The target is the flagellar biosynthesis regulator FlaF from Hyphomicrobiales.

Target sequence: MYQFSYSEIRQESGADSRERERQALDRAIELMERAETAGAHSSETVEAIYATRTLWSILVEDLANPDNSLSEELRASLISIGLWVMREADAIRLGKAKSFRGIIDVTAMIREGLE

Starting minibinder: DPLLSFEEIREAGIRAARAAMDYMEKNPGEDATLILDFRVPSGEPARITIKGRASSGIFQLSFRLKESGRIYLVLFRNEEEFEEDIDAILSRIQ

This is the structural model for those sequences.
Amino acid sequence: MYQFSYSEIRQESGADSRERERQALDRAIELMERAETAGAHSSETVEAIYATRTLWSILVEDLANPDNSLSEELRASLISIGLWVMREADAIRLGKAKSFRGIIDVTAMIREGLE
Amino acid sequence: DPLLSFEEIREAGIRAARAAMDYMEKNPGEDATLILDFRVPSGEPARITIKGRASSGIFQLSFRLKESGRIYLVLFRNEEEFEEDIDAILSRIQ
Repeated sequence: MYQFSYSEIRQESGADSRERERQALDRAIELMERAETAGAHSSETVEAIYATRTLWSILVEDLANPDNSLSEELRASLISIGLWVMREADAIRLGKAKSFRGIIDVTAMIREGLE
Repeated sequence: DPLLSFEEIREAGIRAARAAMDYMEKNPGEDATLILDFRVPSGEPARITIKGRASSGIFQLSFRLKESGRIYLVLFRNEEEFEEDIDAILSRIQ
């Protein structure tokens, strides 16, 4: 039987947090890639928009926390990028843009830099 | 690494962004990466990295101050946006 405790949660490092973020970014990329293949009116597109917006809203909220381990300048940069991603996802939802390629490329570049 | 004035950093950055954009225009489907190593006027070593993705035409500017650990990341699609980005970063560093 496996149990979580508050002390195990408190032992979580910045490296573990970055690994979770990388894995979440990879999943969002996978969903967006499938949406690109499936096309604008697909259920895959609806799912990719929702997942991407949800991921980036969580990341932006965490980056806004002053207890975040990343430097102030990097946090501000990543918040700005995250807000851009959410605006681009909304443009796809509203039919003002058709492709996830920009969001995919930006997400991949951020994922590469979070080592 | 050369010691550069803020004006020299700006000019070198613009030339690098142009070079990355020109490379990708002349080589369809290829991504670009350019790296500039220099020292800011305080003497602190710094790096500009410009990465461009051919699939989207989006570029990332990374400006890193190696001793203080300050990192600025911004996206750009064209030279005008790069100029705005580098001006904002240099203003914050000064």

All structures and binding effects described here were predicted by computer, not measured.

The first step, L73A, was predicted to be severely damaging. In the starting design, Leu73 on the binder's fourth strand lay against target Leu74 and made a backbone hydrogen bond to target Ser77. With alanine, the binder could not be placed reliably. Alanine has the same backbone groups, so the missing hydrophobic bulk was the likely problem.

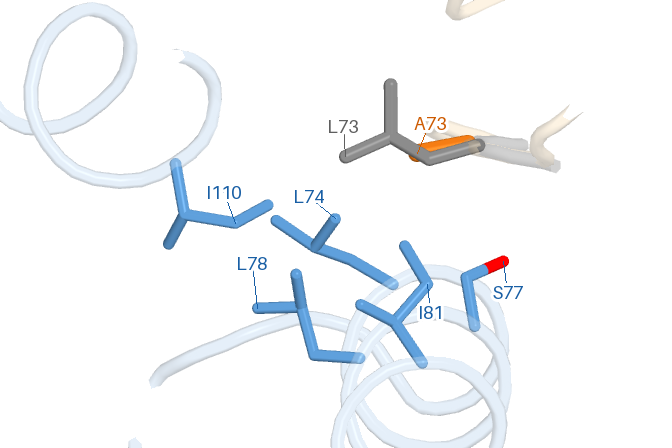
L73A near target Leu74, Ser77 and Leu78, with the old side chain in gray, the new one in orange and target residues in blue. In every panel, a dashed line is a polar contact in that particular model; the text follows the consensus of the predictions, so the two can differ.

S56K/Q60Y ranked far lower than the parent, meaning the best design so far. The binder's loop residue Ser56 had touched target Arg101 and hydrogen-bonded to Asp105, while Gln60 on the third strand had met target Met109. No convincing complex emerged. A lysine beside Arg101 may have been repelled, though the tyrosine could also have contributed.

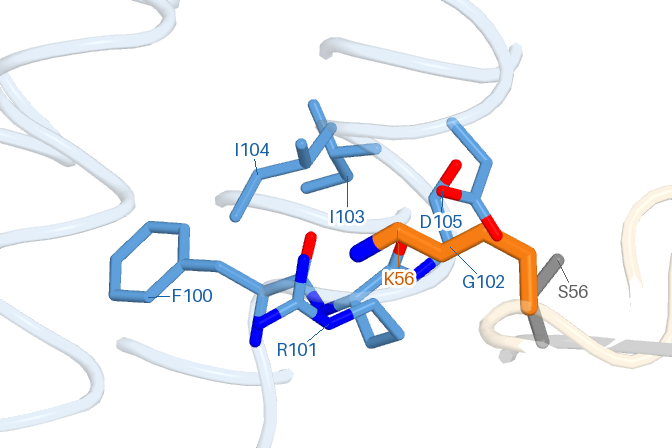
S56K, overlaid on the parent's pose, near target Arg101, Gly102 and Asp105.

R53F/Y72R was computed to be highly unfavorable. Arg53, on the binder's second strand, had rested against target Met109 and formed a salt bridge with Asp105, and Tyr72 on the fourth strand had contacted target Glu73. Phenylalanine cannot form that bridge, but the variant's placement was too uncertain to show what either new residue did.

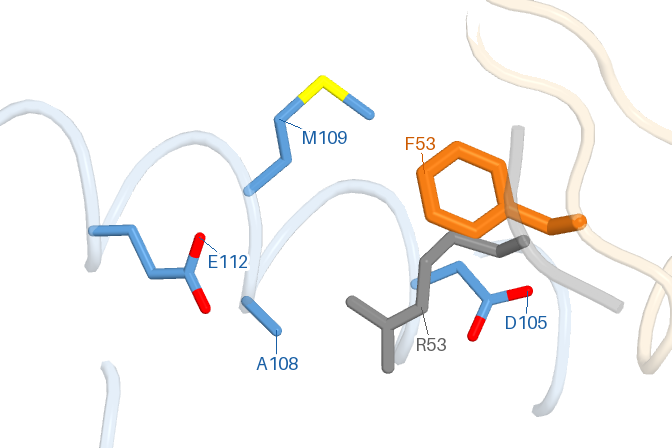
R53F beside target Asp105, Met109 and Glu112.

R53K/I71E outperformed the starting design in silico by a wide margin and became the parent. Binder Lys53 kept the contacts with target Asp105 and Met109, but its salt bridge went to Glu112 instead of Asp105. On the fourth strand, Glu71 did what isoleucine had done, touching target Leu74 and hydrogen-bonding to it backbone to backbone. The shifted bridge was the visible difference, although this step could not divide the credit between the mutations.

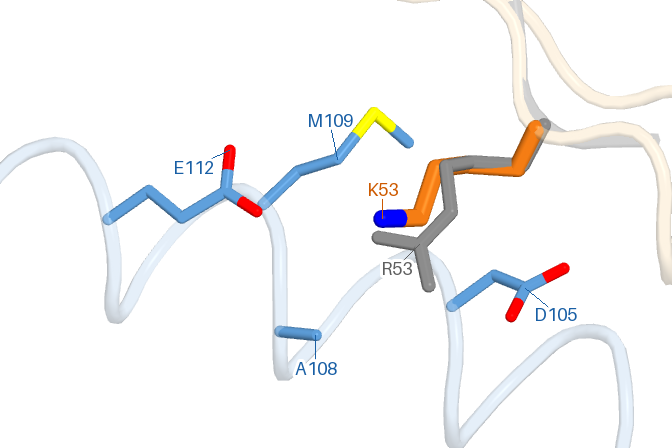
R53K with target Asp105, Met109 and Glu112.

Next came E71M/L73Y, which was predicted to be strongly deleterious. Both binder positions had leaned on target Leu74 and supplied backbone hydrogen bonds, and the variant had no dependable binding mode. A large, polar-tipped ring may fit poorly in the place of Leu73, but the loss of Glu71 could matter as much.

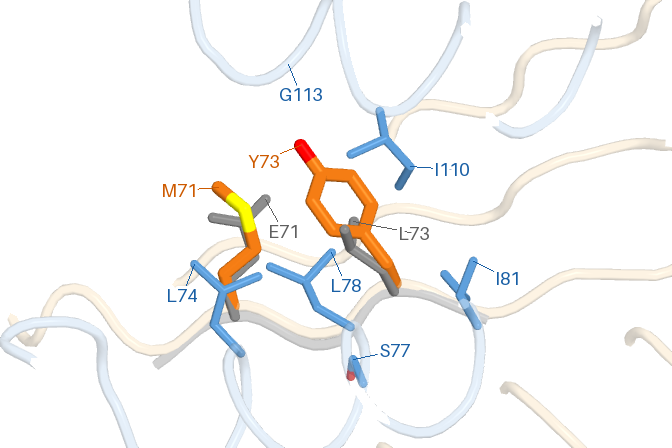
E71M and L73Y near target Leu74, Ser77, Leu78 and Ile81.

The single mutation K51Y ranked far below the parent. Lys51, on the binder's second strand, had formed a salt bridge with target Glu112. Tyrosine gave that up and settled against target Met109. The new hydrophobic contact was apparently a poor exchange for a charge pair.

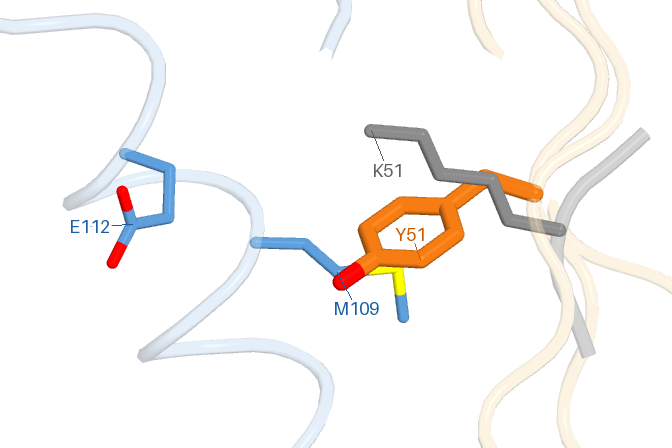
K51Y alongside target Met109 and Glu112.

E71L underperformed badly in silico. Binder Leu71 still touched target Leu74, but the hydrogen bond between their backbones disappeared. A greasier side chain is therefore not automatically better beside a hydrophobic target residue. Glutamate may have helped position the strand, although the original isoleucine had supported the same bond, so the contacts do not fully explain the preference.

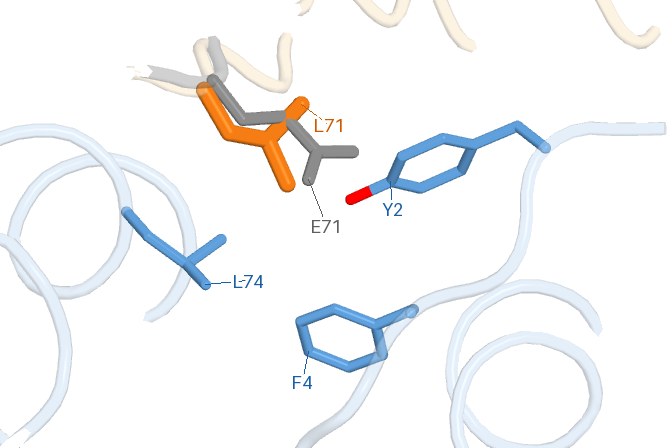
E71L with target Tyr2, Phe4 and Leu74.

The loop mutations S55D/S56K were computed to be very unfavorable. Both binder serines had sat against target Arg101 and hydrogen-bonded to Asp105, and without them no trustworthy arrangement was found. Aspartate could be repelled by Asp105 and lysine by Arg101, whereas a small, neutral hydroxyl can sit comfortably near either charge.

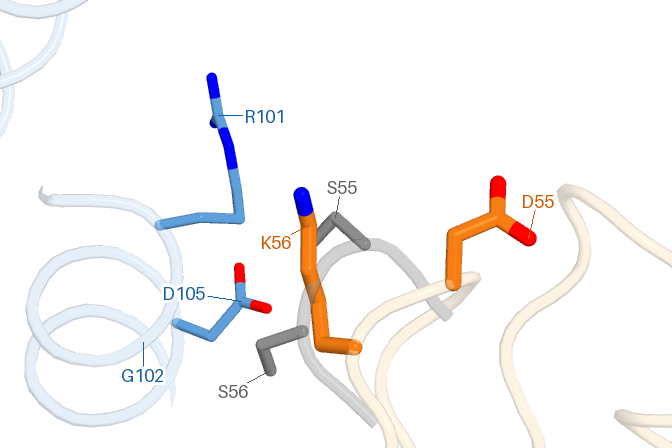
S55D and S56K, superimposed on the parent's pose, near target Arg101, Gly102 and Asp105.

At the same positions, S55Q/S56W was predicted to be highly damaging. The serines' hydrogen bonds to target Asp105 gave way to a complex too uncertain to interpret. Neither replacement was charged, which suggests that size or hydrogen-bond geometry also constrains this binder loop.

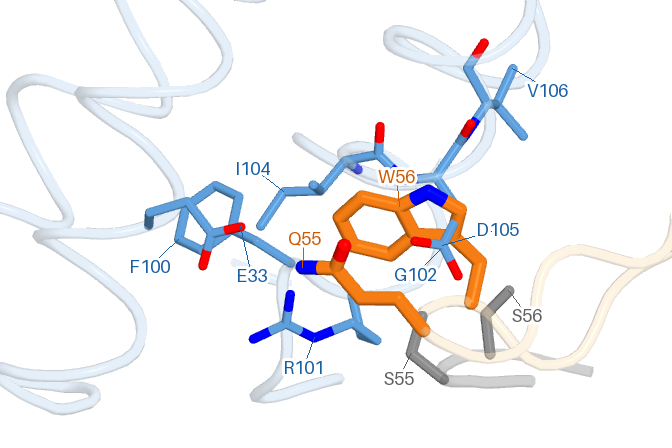
S55Q and S56W, laid onto the parent's pose, around target Arg101, Gly102 and Asp105.

Q60M was predicted to be beneficial and was carried forward into the parent. On the binder's third strand, glutamine had contacted target Met109, and methionine kept that contact while also reaching Ile110. A flexible, nonpolar side chain probably suits this hydrophobic stretch of helix better than an amide, which needs hydrogen-bond partners when shielded from water.

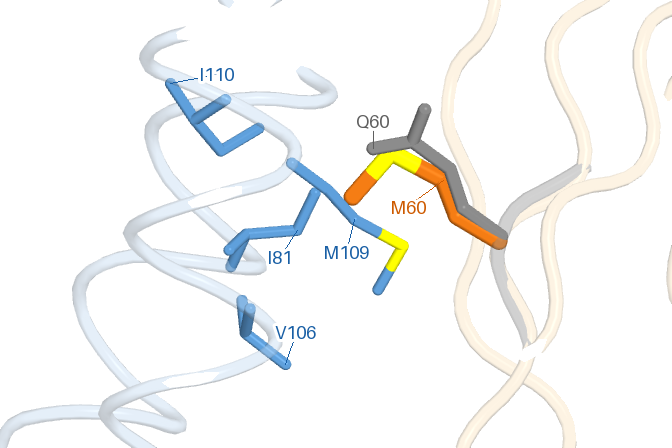
Q60M among target Ile81, Val106, Met109 and Ile110.

With K53Y/R70Y, the design ranked much lower. In the updated parent, binder Lys53 lay against target Asp105 and Met109, no longer showing its bridge to Glu112, while Arg70 on the fourth strand formed a salt bridge with target Glu73. The variant's position on the target was unresolved. Removing positive charges from beside acidic target residues is a plausible cause, but neither mutation was tested alone.

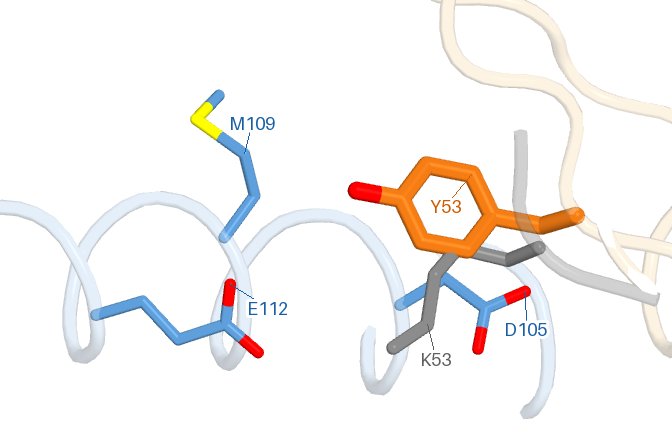
K53Y next to target Asp105, Met109 and Glu112.

S55K/S56T was predicted to be markedly deleterious. Binder Lys55 lost serine's hydrogen bond to target Asp105 and brought a positive charge close to Arg101. Thr56 retained hydrogen bonding to Asp105 but lost the backbone bond. Elsewhere, binder Lys53 regained its bridge to target Glu112 and binder Leu73 pressed against target Ser77. However, Ile58 on the third strand lost touch with target Trp84, and Leu75 on the fourth with target Ile81. Altering the loop seems to have disturbed the hydrophobic packing beyond it.

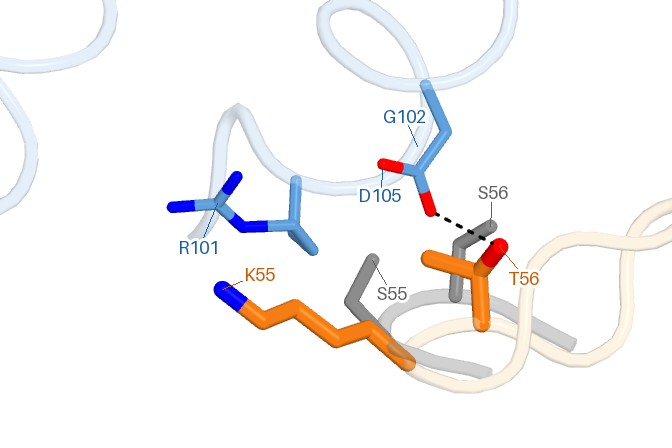
S55K and S56T beside target Arg101, Gly102 and Asp105.

In silico, K53Q/L73K greatly underperformed the parent. Binder Leu73 had been nestled against target Leu74 and Leu78, and binder Lys53 against target Asp105 and Met109. The variant yielded no credible docked structure. It put a charge into a hydrophobic patch and removed one from an acidic neighborhood, and either change could have been costly.

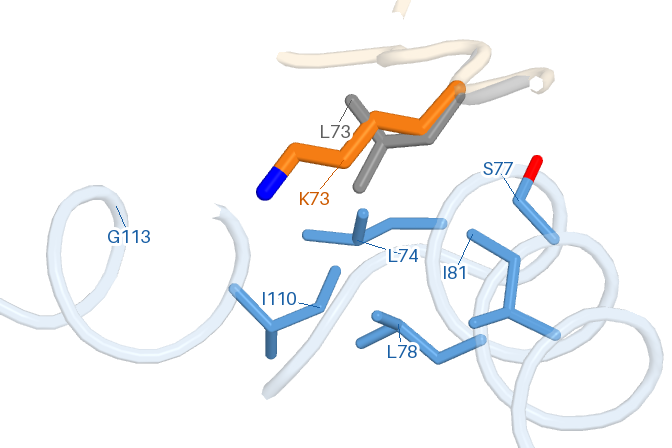
L73K, overlaid on the parent's pose, near target Leu74, Leu78 and Ile81.

Y72W/D85A was predicted to be advantageous, and both mutations joined the parent. Binder Trp72 rested on target Glu73 just as tyrosine had. Position 85, in the binder's second helix, made no persistent contact with the target before or after. The larger ring might cover more surface, or alanine might stabilize the helix, but the contacts do not reveal which mutation helped or why.

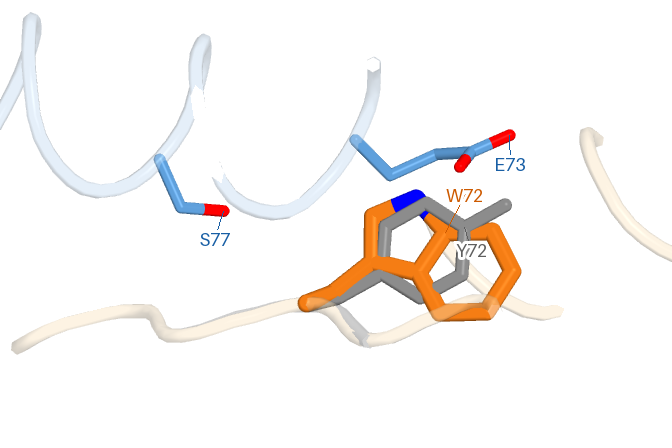
Y72W with target Glu73 and Ser77.

R70K was predicted to be neutral, and the parent kept its arginine. Binder Lys70 still touched target Glu73 but no longer formed the salt bridge. That bridge thus appeared to contribute little, at least while a long, positive side chain remained in place.

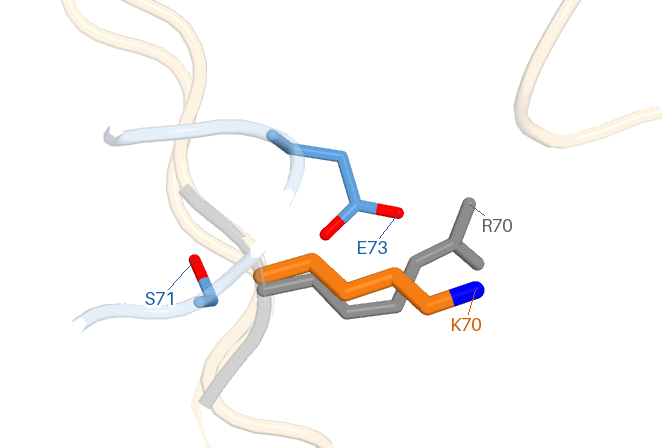
R70K near target Ser71 and Glu73.

K53L ranked lower than the parent. Leucine preserved the contacts with target Asp105 and Met109, although binder Met60 slipped away from target Ile110. With the target's acidic Asp105 and Glu112 nearby, a positive charge at position 53 may be useful even without a steady salt bridge.

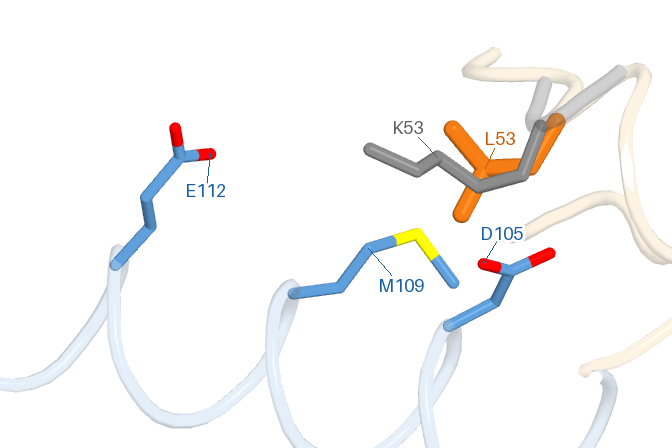
K53L alongside target Asp105, Met109 and Glu112.

G69Q/L75Y was computed to be strongly unfavorable. Position 69, on the binder's fourth strand, only grazed target Ser71 as either residue. Binder Leu75 had fitted against target Ile81, Trp84 and Val106, whereas tyrosine kept only Trp84 and added a hydrogen bond to it. Binder Met60 also lost contact with target Ile110. The lost hydrophobic packing probably outweighed the new bond, though a cost from replacing glycine cannot be excluded.

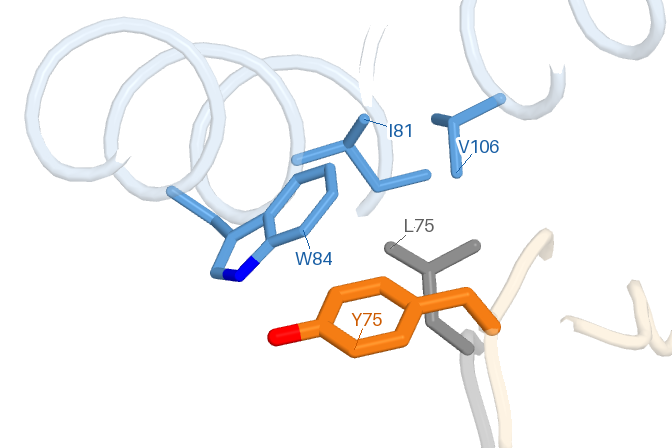
L75Y among target Ile81, Trp84 and Val106.

The best design overall carried R53K/Q60M/I71E/Y72W/D85A. It ranked far higher than the starting design, and its interface was predicted with confidence.

Final sequence: DPLLSFEEIREAGIRAARAAMDYMEKNPGEDATLILDFRVPSGEPARITIKGKASSGIFMLSFRLKESGREWLVLFRNEEEFEEAIDAILSRIQ

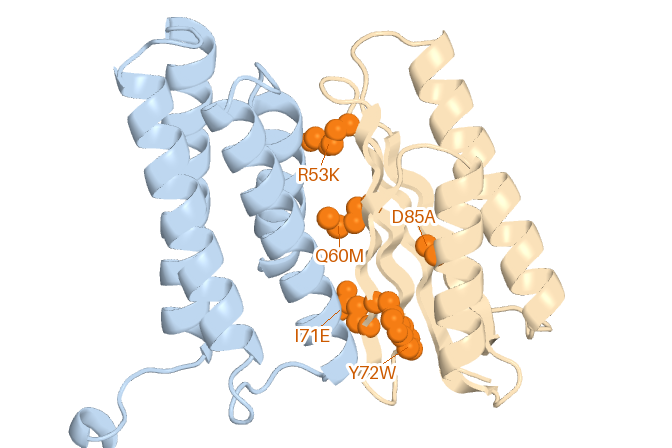
The whole final complex, with the target in pale blue, the binder in pale orange and side chains that differ from the start as orange spheres.

Against FlaF, the predictions favor a binder whose strands lay nonpolar side chains across the target's helices. Binder Leu73 meets target Leu74 and Leu78, and binder Leu75 meets Ile81, Trp84 and Val106. Binder Ile58, which was never varied, covers target Trp84, Gly102 and Val106, while methionine at position 60 reaches target Met109 and Ile110 and is preferred to glutamine.

Around that patch, the predictions favor specific polar residues on the binder: small serines at 55 and 56 to hydrogen-bond with target Asp105, lysine at 51 to pair with target Glu112, and lysine at 53 near both acids. Glutamate is preferred to leucine at 71, where the backbone bonds to target Leu74. Beside target Glu73, position 70 accepts arginine or lysine, and the leading designs kept an aromatic ring at 72.

The clearest changes to avoid are shrinking Leu73 to alanine and trading the charges at 51, 53 or 71 for hydrophobic side chains. Larger or charged residues in the serine loop, tyrosine or lysine at 73, and tyrosine at 75 also look risky, although that evidence comes only from paired mutations.